Scientist: The target is a phage-related protein from Enterobacterales, possibly one domain of it, and the binder is a 69-residue minibinder.

Target sequence: MANKHLHLNLKGEYFHAIRAGKKVEEYRLYNEYWRKRLEGREYTRLIIKWGYPSDDEKDRIIVLPYMGYEIKLIQHPLFGPDPVKVFAIKCDIYWQYRF

Starting binder: EEEFIRIFREIMREAGANLSRSRLRKLYRMFLEFLRAKNIPMPESREEILENFIAMVDYYLGGGELSIQ

Predicted structure:
């Protein structure tokens, strides 16, 4: 029953940035939907996909250990000047080499 | 329009933001365009409105990609 993999489907720009090691966090709006998926949940893997690839398209899939998240305040033009709480899901492809 | 704006305000308040009425109306217009551009039927329930608004925000905020269904 328990889902051990967290799946994130991303636009290509963000997918490529993660694969290049330039993007180390992926944001989701802090809300009840994401709280239920992230708070108190333990995943083993983080599966990052460029769009919705078939299983054969391995170059459009990144498998990482699940590294958790942080809660941050960010400013985004969509919401004007007020900061907004987000889940910052860790996606550092080089994390294992940093320790 | 008023039902959608109320729901959007509640969601954004959960994220710690008290958006102006003007900003919420802009988000509503963007939401309608988002539904149209993605061929998503107009949501009829509170749950559908909530899910689609969150999907829109995540699409712009974190680069999330929608399922085409």
């Amino acid at each position: 029953m328990a889902n051990k993999h967290l799946h994130l489907n991303l636009k290509g720009e963000y997918f490529h940035a993660i694969r290049a090691g330039k993007k180390v966090e992926e944001y989701r709006l802090y809300n009840e939907y994401w709280r239920k998926r992230l708070e108190g949940r333990e995943y083993t893997r983080l599966i990052i996909k460029w769009g919705y690839p078939s299983d054969d398209e391995k170059d459009r899939i990144i498998v990482l250990p699940y590294m958790g998240y942080e809660i941050k305040l960010i400013q985004h033009p969509l919401f004007g000047p007020d900061p907004v709480k987000v889940f910052a899901i860790k996606c550092d492809i080089y994390w294992q080499y940093r320790f | 329009e008023e039902e959608f704006i109320r729901i959007f305000r509640e969601i954004m308040r959960e994220a710690g933001a008290n958006l102006s009425r003007s900003r919420l109306r802009k988000l509503y217009r963007m939401f309608l365009e988002f539904l149209r551009a993605k061929n998503i039927p107009m949501p009829e329930s509170r749950e559908e409105i909530l899910e689609n608004f969150i999907a829109m925000v995540d699409y712009y905020l974190g680069g999330g990609e929608l399922s085409i269904q």

What is the site like?

Colleague: It includes the target's hydrophobic Leu29, Leu78 and Phe79, a helix bearing Tyr33 and Trp34, and strand and loop residues around Asn9, Lys11 and Tyr52. All structures and outcomes here are computed predictions, untested by experiment. Each step modifies the template, meaning the best design so far.

Scientist: Step one changes binder Glu14 to Asn, Ala17 to Leu and Val57 to Trp. On the target, Glu14 hydrogen-bonds to Glu32 and pairs with Arg35, Ala17 grazes Pro83 and Val84, and Val57 rests against Leu29 and Phe79.

Colleague: Predicted binding is greatly reduced, with no reliable placement of the binder. A lost salt bridge or crowding by tryptophan could contribute.

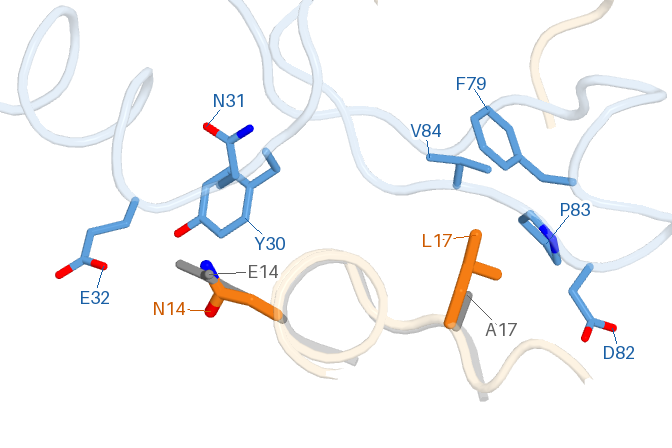
Glu14 to Asn and Ala17 to Leu near target Glu32 and Val84, with old side chains gray, new ones orange and target residues blue. Throughout, dashed lines are the polar contacts of just the one model drawn; the discussion ignores those that don't recur across predictions.

Scientist: What about Ile54 to Phe and Gly62 to Pro? Ile54 touches target Asn31, while Gly62, in a loop, skims target Tyr14 and Glu26.

Colleague: The pair is predicted to impair binding, and the complex is uncertain. Proline may restrict a turn that glycine allows, though phenylalanine could also be responsible.

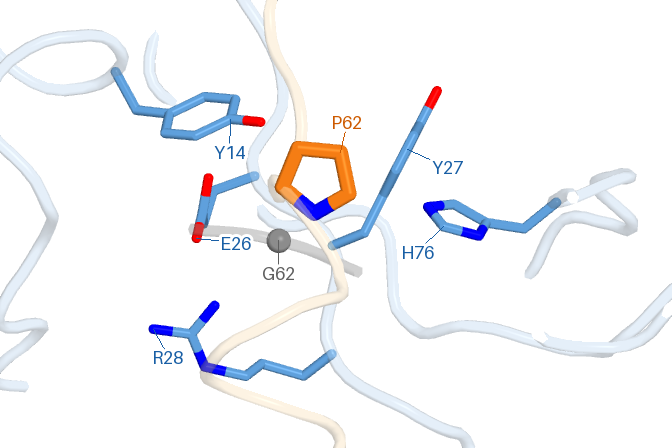
Gly62 to Pro, overlaid on the earlier pose, near target Tyr14 and Glu26.

Scientist: Next come Leu61 to Ile and Gly64 to Ser. Leu61, in helix 3, contacts target Leu29, His76 and Phe79; Gly64 brushes target Glu26 and Arg28.

Colleague: This is expected to be a stronger binder and becomes the template. Ile61 keeps those contacts and adds target Tyr27 and Arg28, while Ser64 touches only lightly. Branching nearer the backbone may fit this patch better, but either substitution could matter.

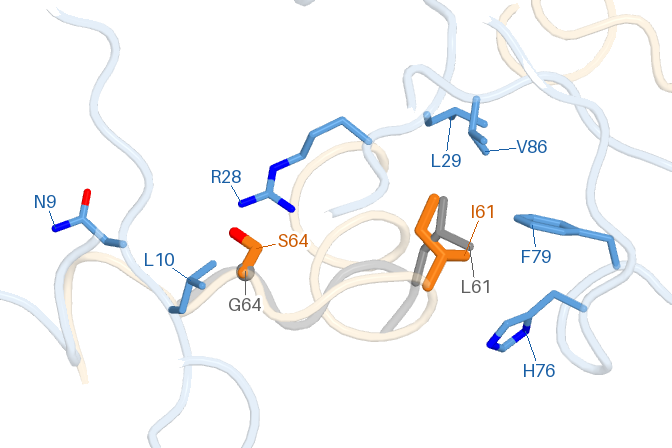
Leu61 to Ile and Gly64 to Ser near target Arg28, Leu29 and His76.

Scientist: And Leu19 to Tyr with Ser64 to Asp? Leu19 lies against target Phe79, and Ser64 sits near target Glu26 and Arg28.

Colleague: That design is predicted to bind worse. Tyr19 hydrogen-bonds to the Phe79 backbone and Asp64 meets Arg28, but binder helix 2 loses contacts with target Leu78 and Phe79, which may outweigh the gains.

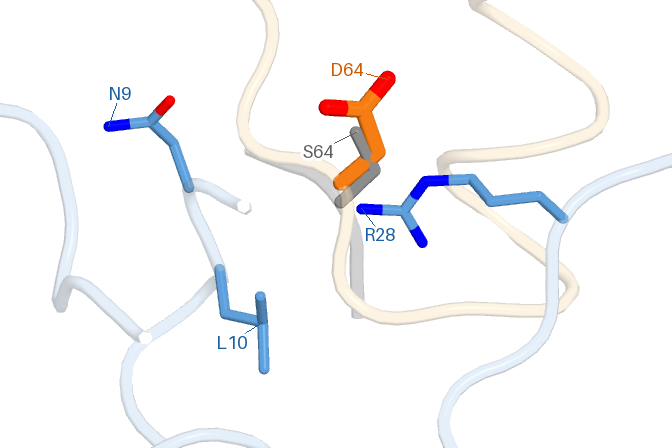
Ser64 to Asp beside target Asn9, Leu10 and Arg28.

Scientist: Step five combines Asp58 to Ser, Gly63 to Ile and the lightly engaged Ser64 to Trp. Asp58 hydrogen-bonds to target Trp34 and the Leu29 backbone; Gly63's backbone bonds to target Lys11 and Glu26.

Colleague: A much weaker binder is expected, and no dependable pose emerges. Serine may be too short for aspartate's bonds, and two bulky residues may distort the loop.

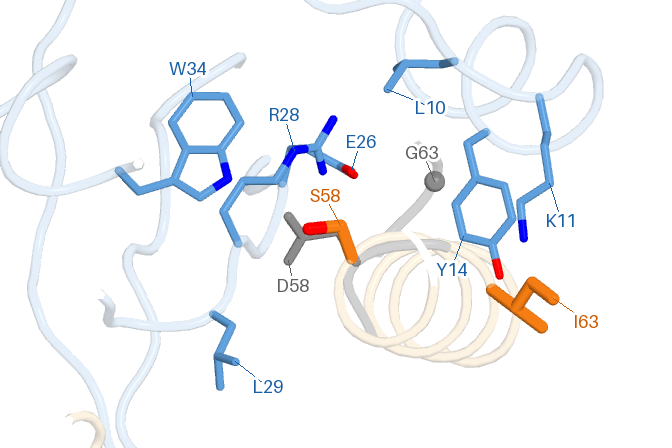
Gly63 to Ile and Asp58 to Ser, overlaid on the earlier pose, near target Lys11 and Trp34.

Scientist: Then Ile11 to Trp, Met30 to Ile and Gly63 to His? On the target, Ile11 grazes Leu29, Met30 touches Leu78, and Gly63 bonds to Lys11 and Glu26.

Colleague: These are predicted to impair binding severely. His63 bonds instead to target Glu13 and Tyr14, the binder shifts, and Asp58 loses its Leu29 bond. Ile30 retains Leu78, while Trp11 has no steady partner. Position 63 may lack room for a side chain.

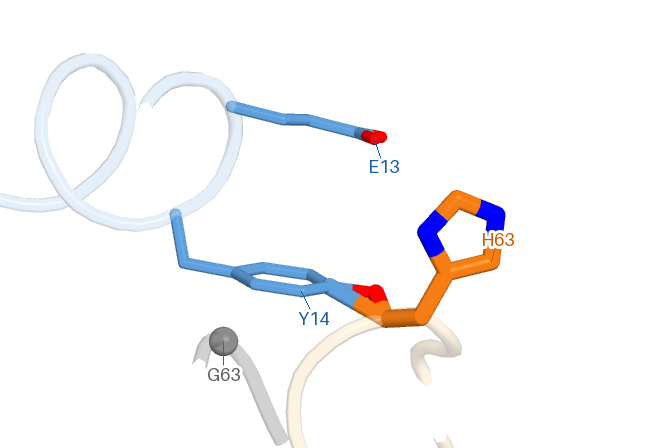
Gly63 to His near target Glu13 and Tyr14, with the old binder overlaid on the new pose.

Scientist: How about Val57 to Leu and Glu65 to Asp? Val57 contacts target Leu29 and Phe79; Glu65 makes backbone bonds to target Asn9 and Tyr52.

Colleague: Predicted binding is essentially unchanged, so the template stays. Leu57 keeps only Phe79, and Asp65 keeps the Asn9 bond but trades Tyr52 for target Gly51. Preserving each residue's chemistry probably softens the change.

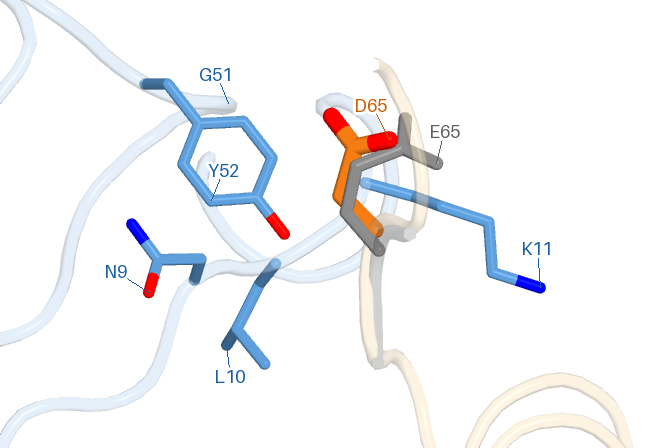
Glu65 to Asp among target Asn9, Lys11, Gly51 and Tyr52.

Scientist: Step eight takes Ile54 to Val, Ile61 to Leu and Ser64 to Gly. Ile54 meets target Asn31, Ile61 covers the patch around target Leu29, and Ser64 skims target Glu26.

Colleague: Predicted binding is reduced. Val54 hardly reaches Asn31, and Leu61 gains target Ile74 but loses Arg28 and Phe79. Looser packing along binder helix 3 is a plausible cause.

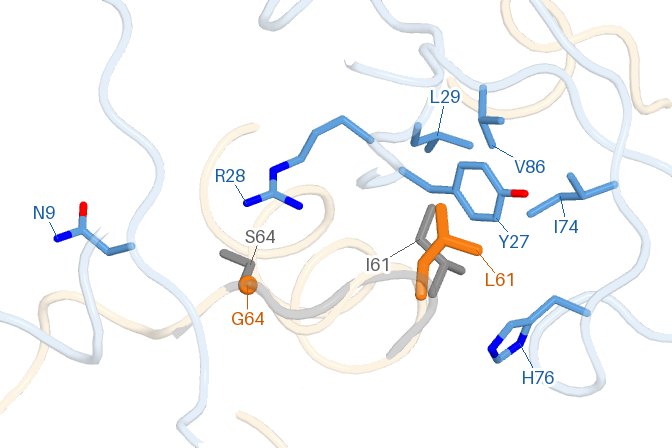
Ile61 to Leu and Ser64 to Gly near target Tyr27, Leu29 and Ile74.

Scientist: What of Glu14 to Leu and Glu65 to Tyr? Glu14 engages target Glu32 and Arg35, and Glu65 lies along target Leu10, Lys11 and Tyr52.

Colleague: This is expected to be a weaker binder. Tyr65 packs more broadly, but Leu14 merely brushes target Tyr30. Leucine cannot replace glutamate's hydrogen bond and salt bridge, which may explain the result.

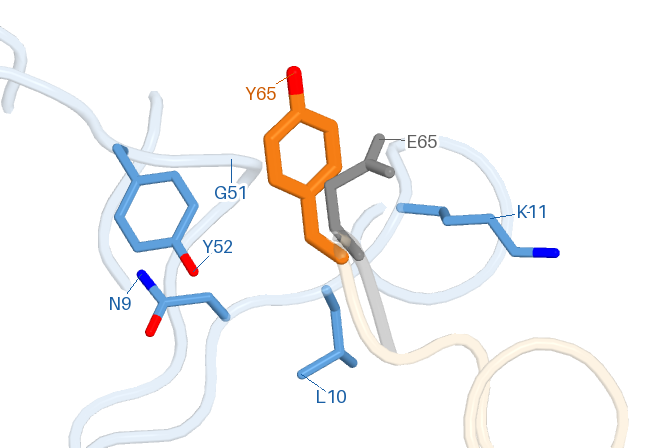
Glu65 to Tyr beside target Asn9, Leu10 and Tyr52.

Scientist: Now Glu1 to Met, Arg25 to Glu and Glu51 to Leu. None of these binder residues has a steady target contact.

Colleague: Together they are predicted to improve binding, and all enter the template. Leu51 now lies against target Tyr33, while the other two remain unengaged. Nonpolar packing on that aromatic ring is the likeliest reason, though it is not isolated.

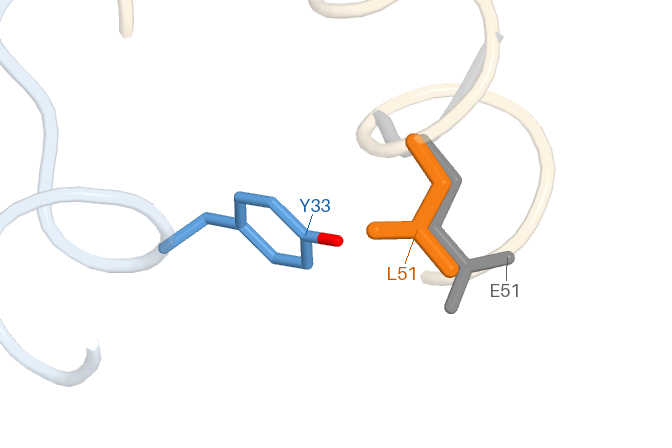
Glu51 to Leu beside target Tyr33.

Scientist: And Ala15 to Asp with Gly63 to Asp? Ala15 nestles against target Leu29 and Tyr30 and shares a backbone bond with target Lys85. Gly63 has one with target Lys11.

Colleague: The variant is predicted to bind far worse, without a trustworthy pose. Both positions approach the target backbone closely, where a carboxylate may be crowded and poorly hydrated.

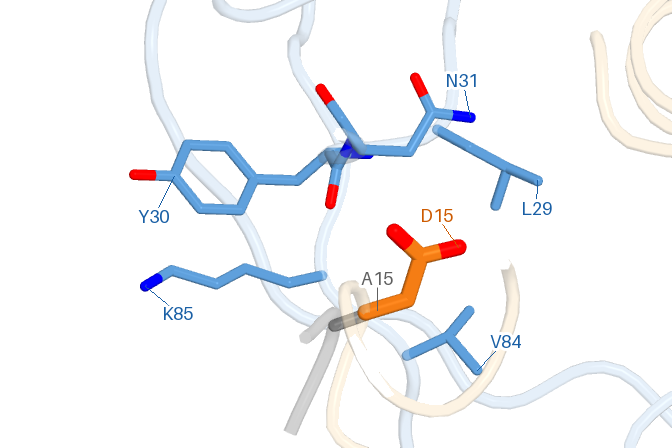
Ala15 to Asp near target Leu29, Tyr30 and Lys85.

Scientist: Step twelve is Ala17 to Trp and Ile54 to Thr. Ala17 just reaches target Pro83 and Val84; Ile54 contacts target Asn31.

Colleague: Predicted binding is reduced. Yet Trp17 meets target Asp82 and Val84, and Thr54 bonds to Asn31 and touches target Tyr33. Binder Ile61 loses target Tyr27, but the contacts do not clearly explain the outcome.

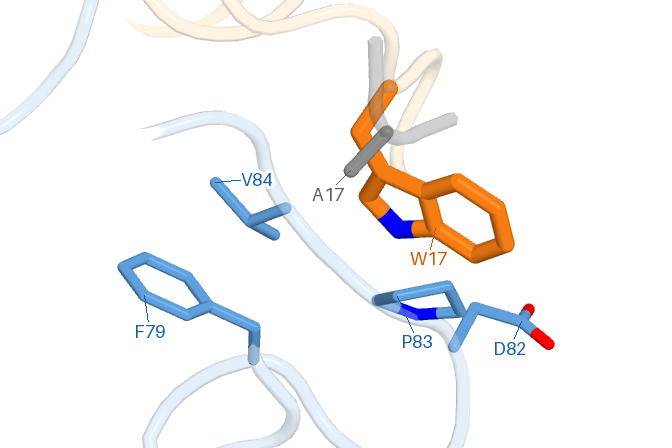
Ala17 to Trp near target Asp82, Pro83 and Val84.

Scientist: What about Leu19 to Ile and Asp58 to Gln? On the target, Leu19 touches Phe79, while Asp58 lies against Arg28 and bonds to Leu29 and Trp34.

Colleague: They are predicted to impair binding. Ile19 keeps Phe79, and Gln58 keeps Arg28 and Trp34 but loses the Leu29 backbone bond. A short, negative side chain may suit this spot beside arginine better.

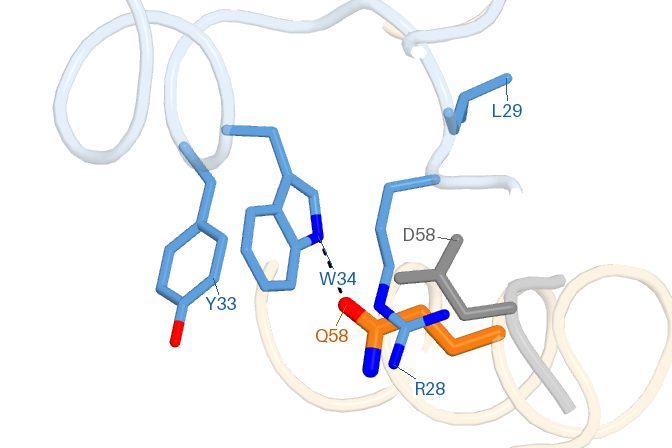
Asp58 to Gln among target Arg28, Leu29 and Trp34.

Scientist: Next are Ile61 to Tyr and Ser64 to Gln. Ile61 contacts target Tyr27, Arg28, Leu29, His76 and Phe79; Ser64 grazes target Glu26.

Colleague: This is expected to be a far weaker binder. Tyr61 touches only target His76 and Leu78, Gln64 also meets His76, and binder Ser67 loses its bond to target Tyr52. The ring may be too large for isoleucine's niche.

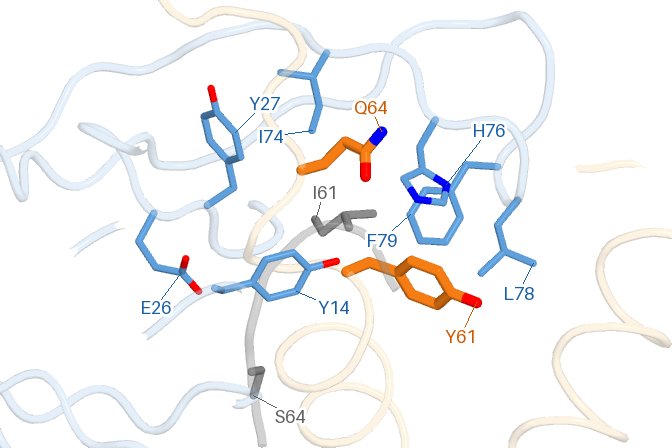
Ile61 to Tyr and Ser64 to Gln near target His76 and Leu78.

Scientist: From those same contacts, what happens with just Ile61 to Leu and Ser64 to Gly?

Colleague: The reversal is predicted to bind worse. Leu61 retains only target Leu29 and His76, and backbone bonds from binder Tyr59 to target Lys11 and binder Gly63 to target Glu26 disappear. This supports the isoleucine and serine pair without separating their contributions.

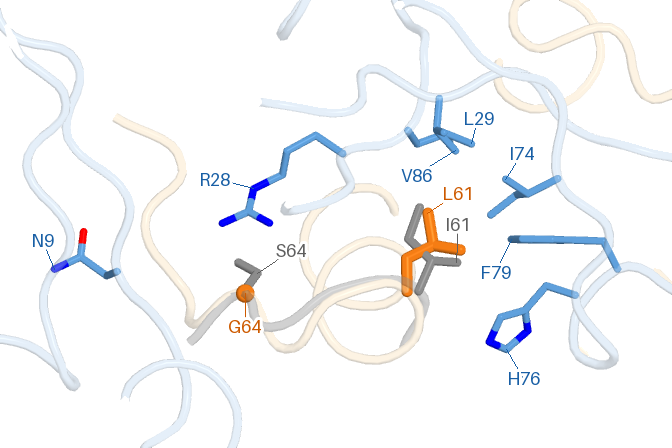
Ile61 to Leu and Ser64 to Gly near target Leu29, His76 and Phe79.

Scientist: In the binder's tail, step sixteen changes Leu66 to Phe and Ile68 to Tyr. Leu66's backbone bonds to target Tyr52, which Ile68 only brushes.

Colleague: Predicted binding is improved, and both join the template. Tyr68 settles against target Tyr33 and Trp34, while Phe66 only grazes Tyr52. The aromatic packing probably outweighs the Tyr52 bonds lost at binder positions 65 and 66.

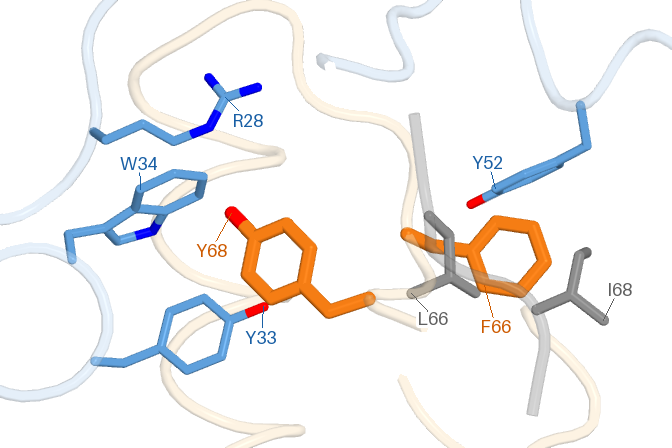
Ile68 to Tyr and Leu66 to Phe near target Tyr33, Trp34 and Tyr52, with the old binder overlaid on the new pose.

Scientist: Then Arg21 to Tyr, Tyr60 to Ala and Ser67 to Glu? Arg21 has no steady partner; the backbones of Tyr60 and Ser67 bond to target His76 and Tyr52, respectively.

Colleague: Predicted binding is about the same, and the template is kept. Tyr21 stays unengaged, and Ala60 and Glu67 make only glancing contact. Several backbone bonds go, but binder Glu65 regains one to Tyr52, perhaps partly compensating.

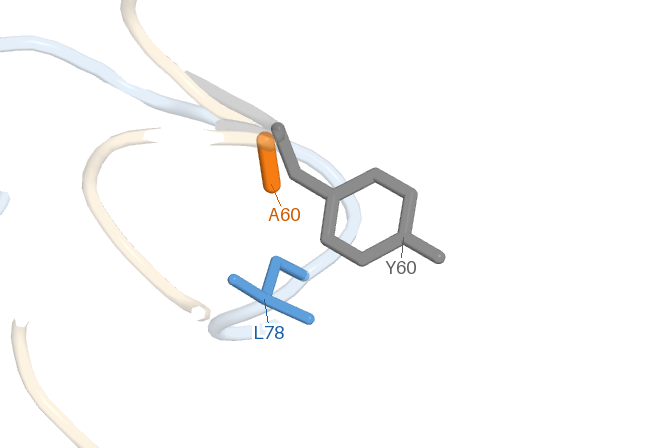
Tyr60 to Ala near target Leu78.

Scientist: How about Tyr60 to Arg, Gly62 to Val and Ser64 to Tyr? On the target, Tyr60 bonds to His76, Gly62 skims Tyr14, and Ser64's backbone now bonds to Glu26.

Colleague: These are predicted to impair binding greatly. Arg60 meets target Leu78, Val62 presses on Tyr14 and Glu26, and Tyr64 grazes His76. The binder shifts and its Gly63 loses its backbone bonds, suggesting that bulk displaces the loop.

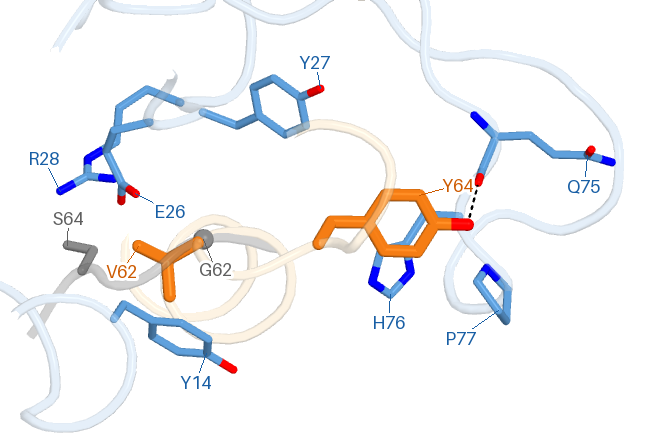
Ser64 to Tyr and Gly62 to Val near target Tyr14, Glu26 and His76, with the old binder overlaid on the new pose.

Scientist: And Ala15 to Asp with Ile61 to Leu? Both existing residues touch target Leu29, and Ala15 bonds to target Lys85.

Colleague: Predicted binding is sharply reduced, with no reliable pose. Variants with Leu61 suffer less in other steps, so suspicion falls on placing aspartate's charge against hydrophobic Leu29.

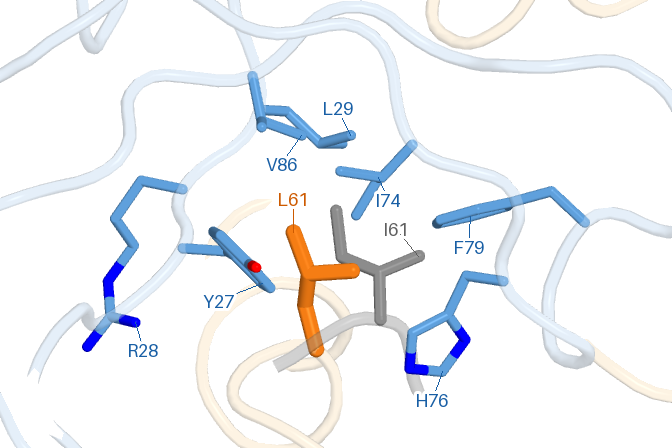
Ile61 to Leu among target Tyr27, Leu29 and His76.

Scientist: Which design is best overall?

Colleague: The template from step sixteen, which has a confidently modelled interface and is predicted to bind far better than the start. It carries Glu1 to Met, Arg25 to Glu, Glu51 to Leu, Leu61 to Ile, Gly64 to Ser, Leu66 to Phe and Ile68 to Tyr.

Final binder: MEEFIRIFREIMREAGANLSRSRLEKLYRMFLEFLRAKNIPMPESREEILLNFIAMVDYYIGGSEFSYQ

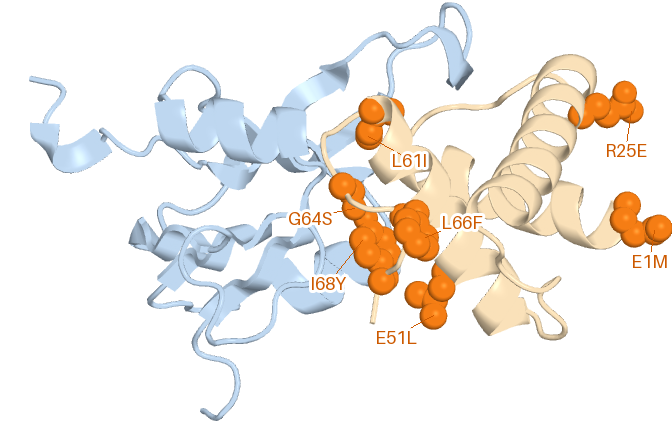
The final complex, with the target pale blue, the binder pale orange and side chains that differ from the start as orange spheres.

Scientist: So what does this target want from a binder?

Colleague: The predictions favor hydrophobic cover for target Leu29, Leu78 and Phe79, supplied by binder Met12, Leu19, Leu27, Met30, Val57 and Ile61. They also favor leucine at binder position 51 against target Tyr33, and tyrosine at 68 against target Tyr33 and Trp34. The binder's polar anchors appear to be acidic Glu14 and Asp58, plus backbone bonds from Ala15, Gly63 and Glu65.

Because the substitutions come in groups, individual preferences remain inferences. Still, the predictions favor keeping binder positions 15 and 62 to 64 small and uncharged, avoiding a large ring at 61, and preserving the carboxylates at 14 and 58.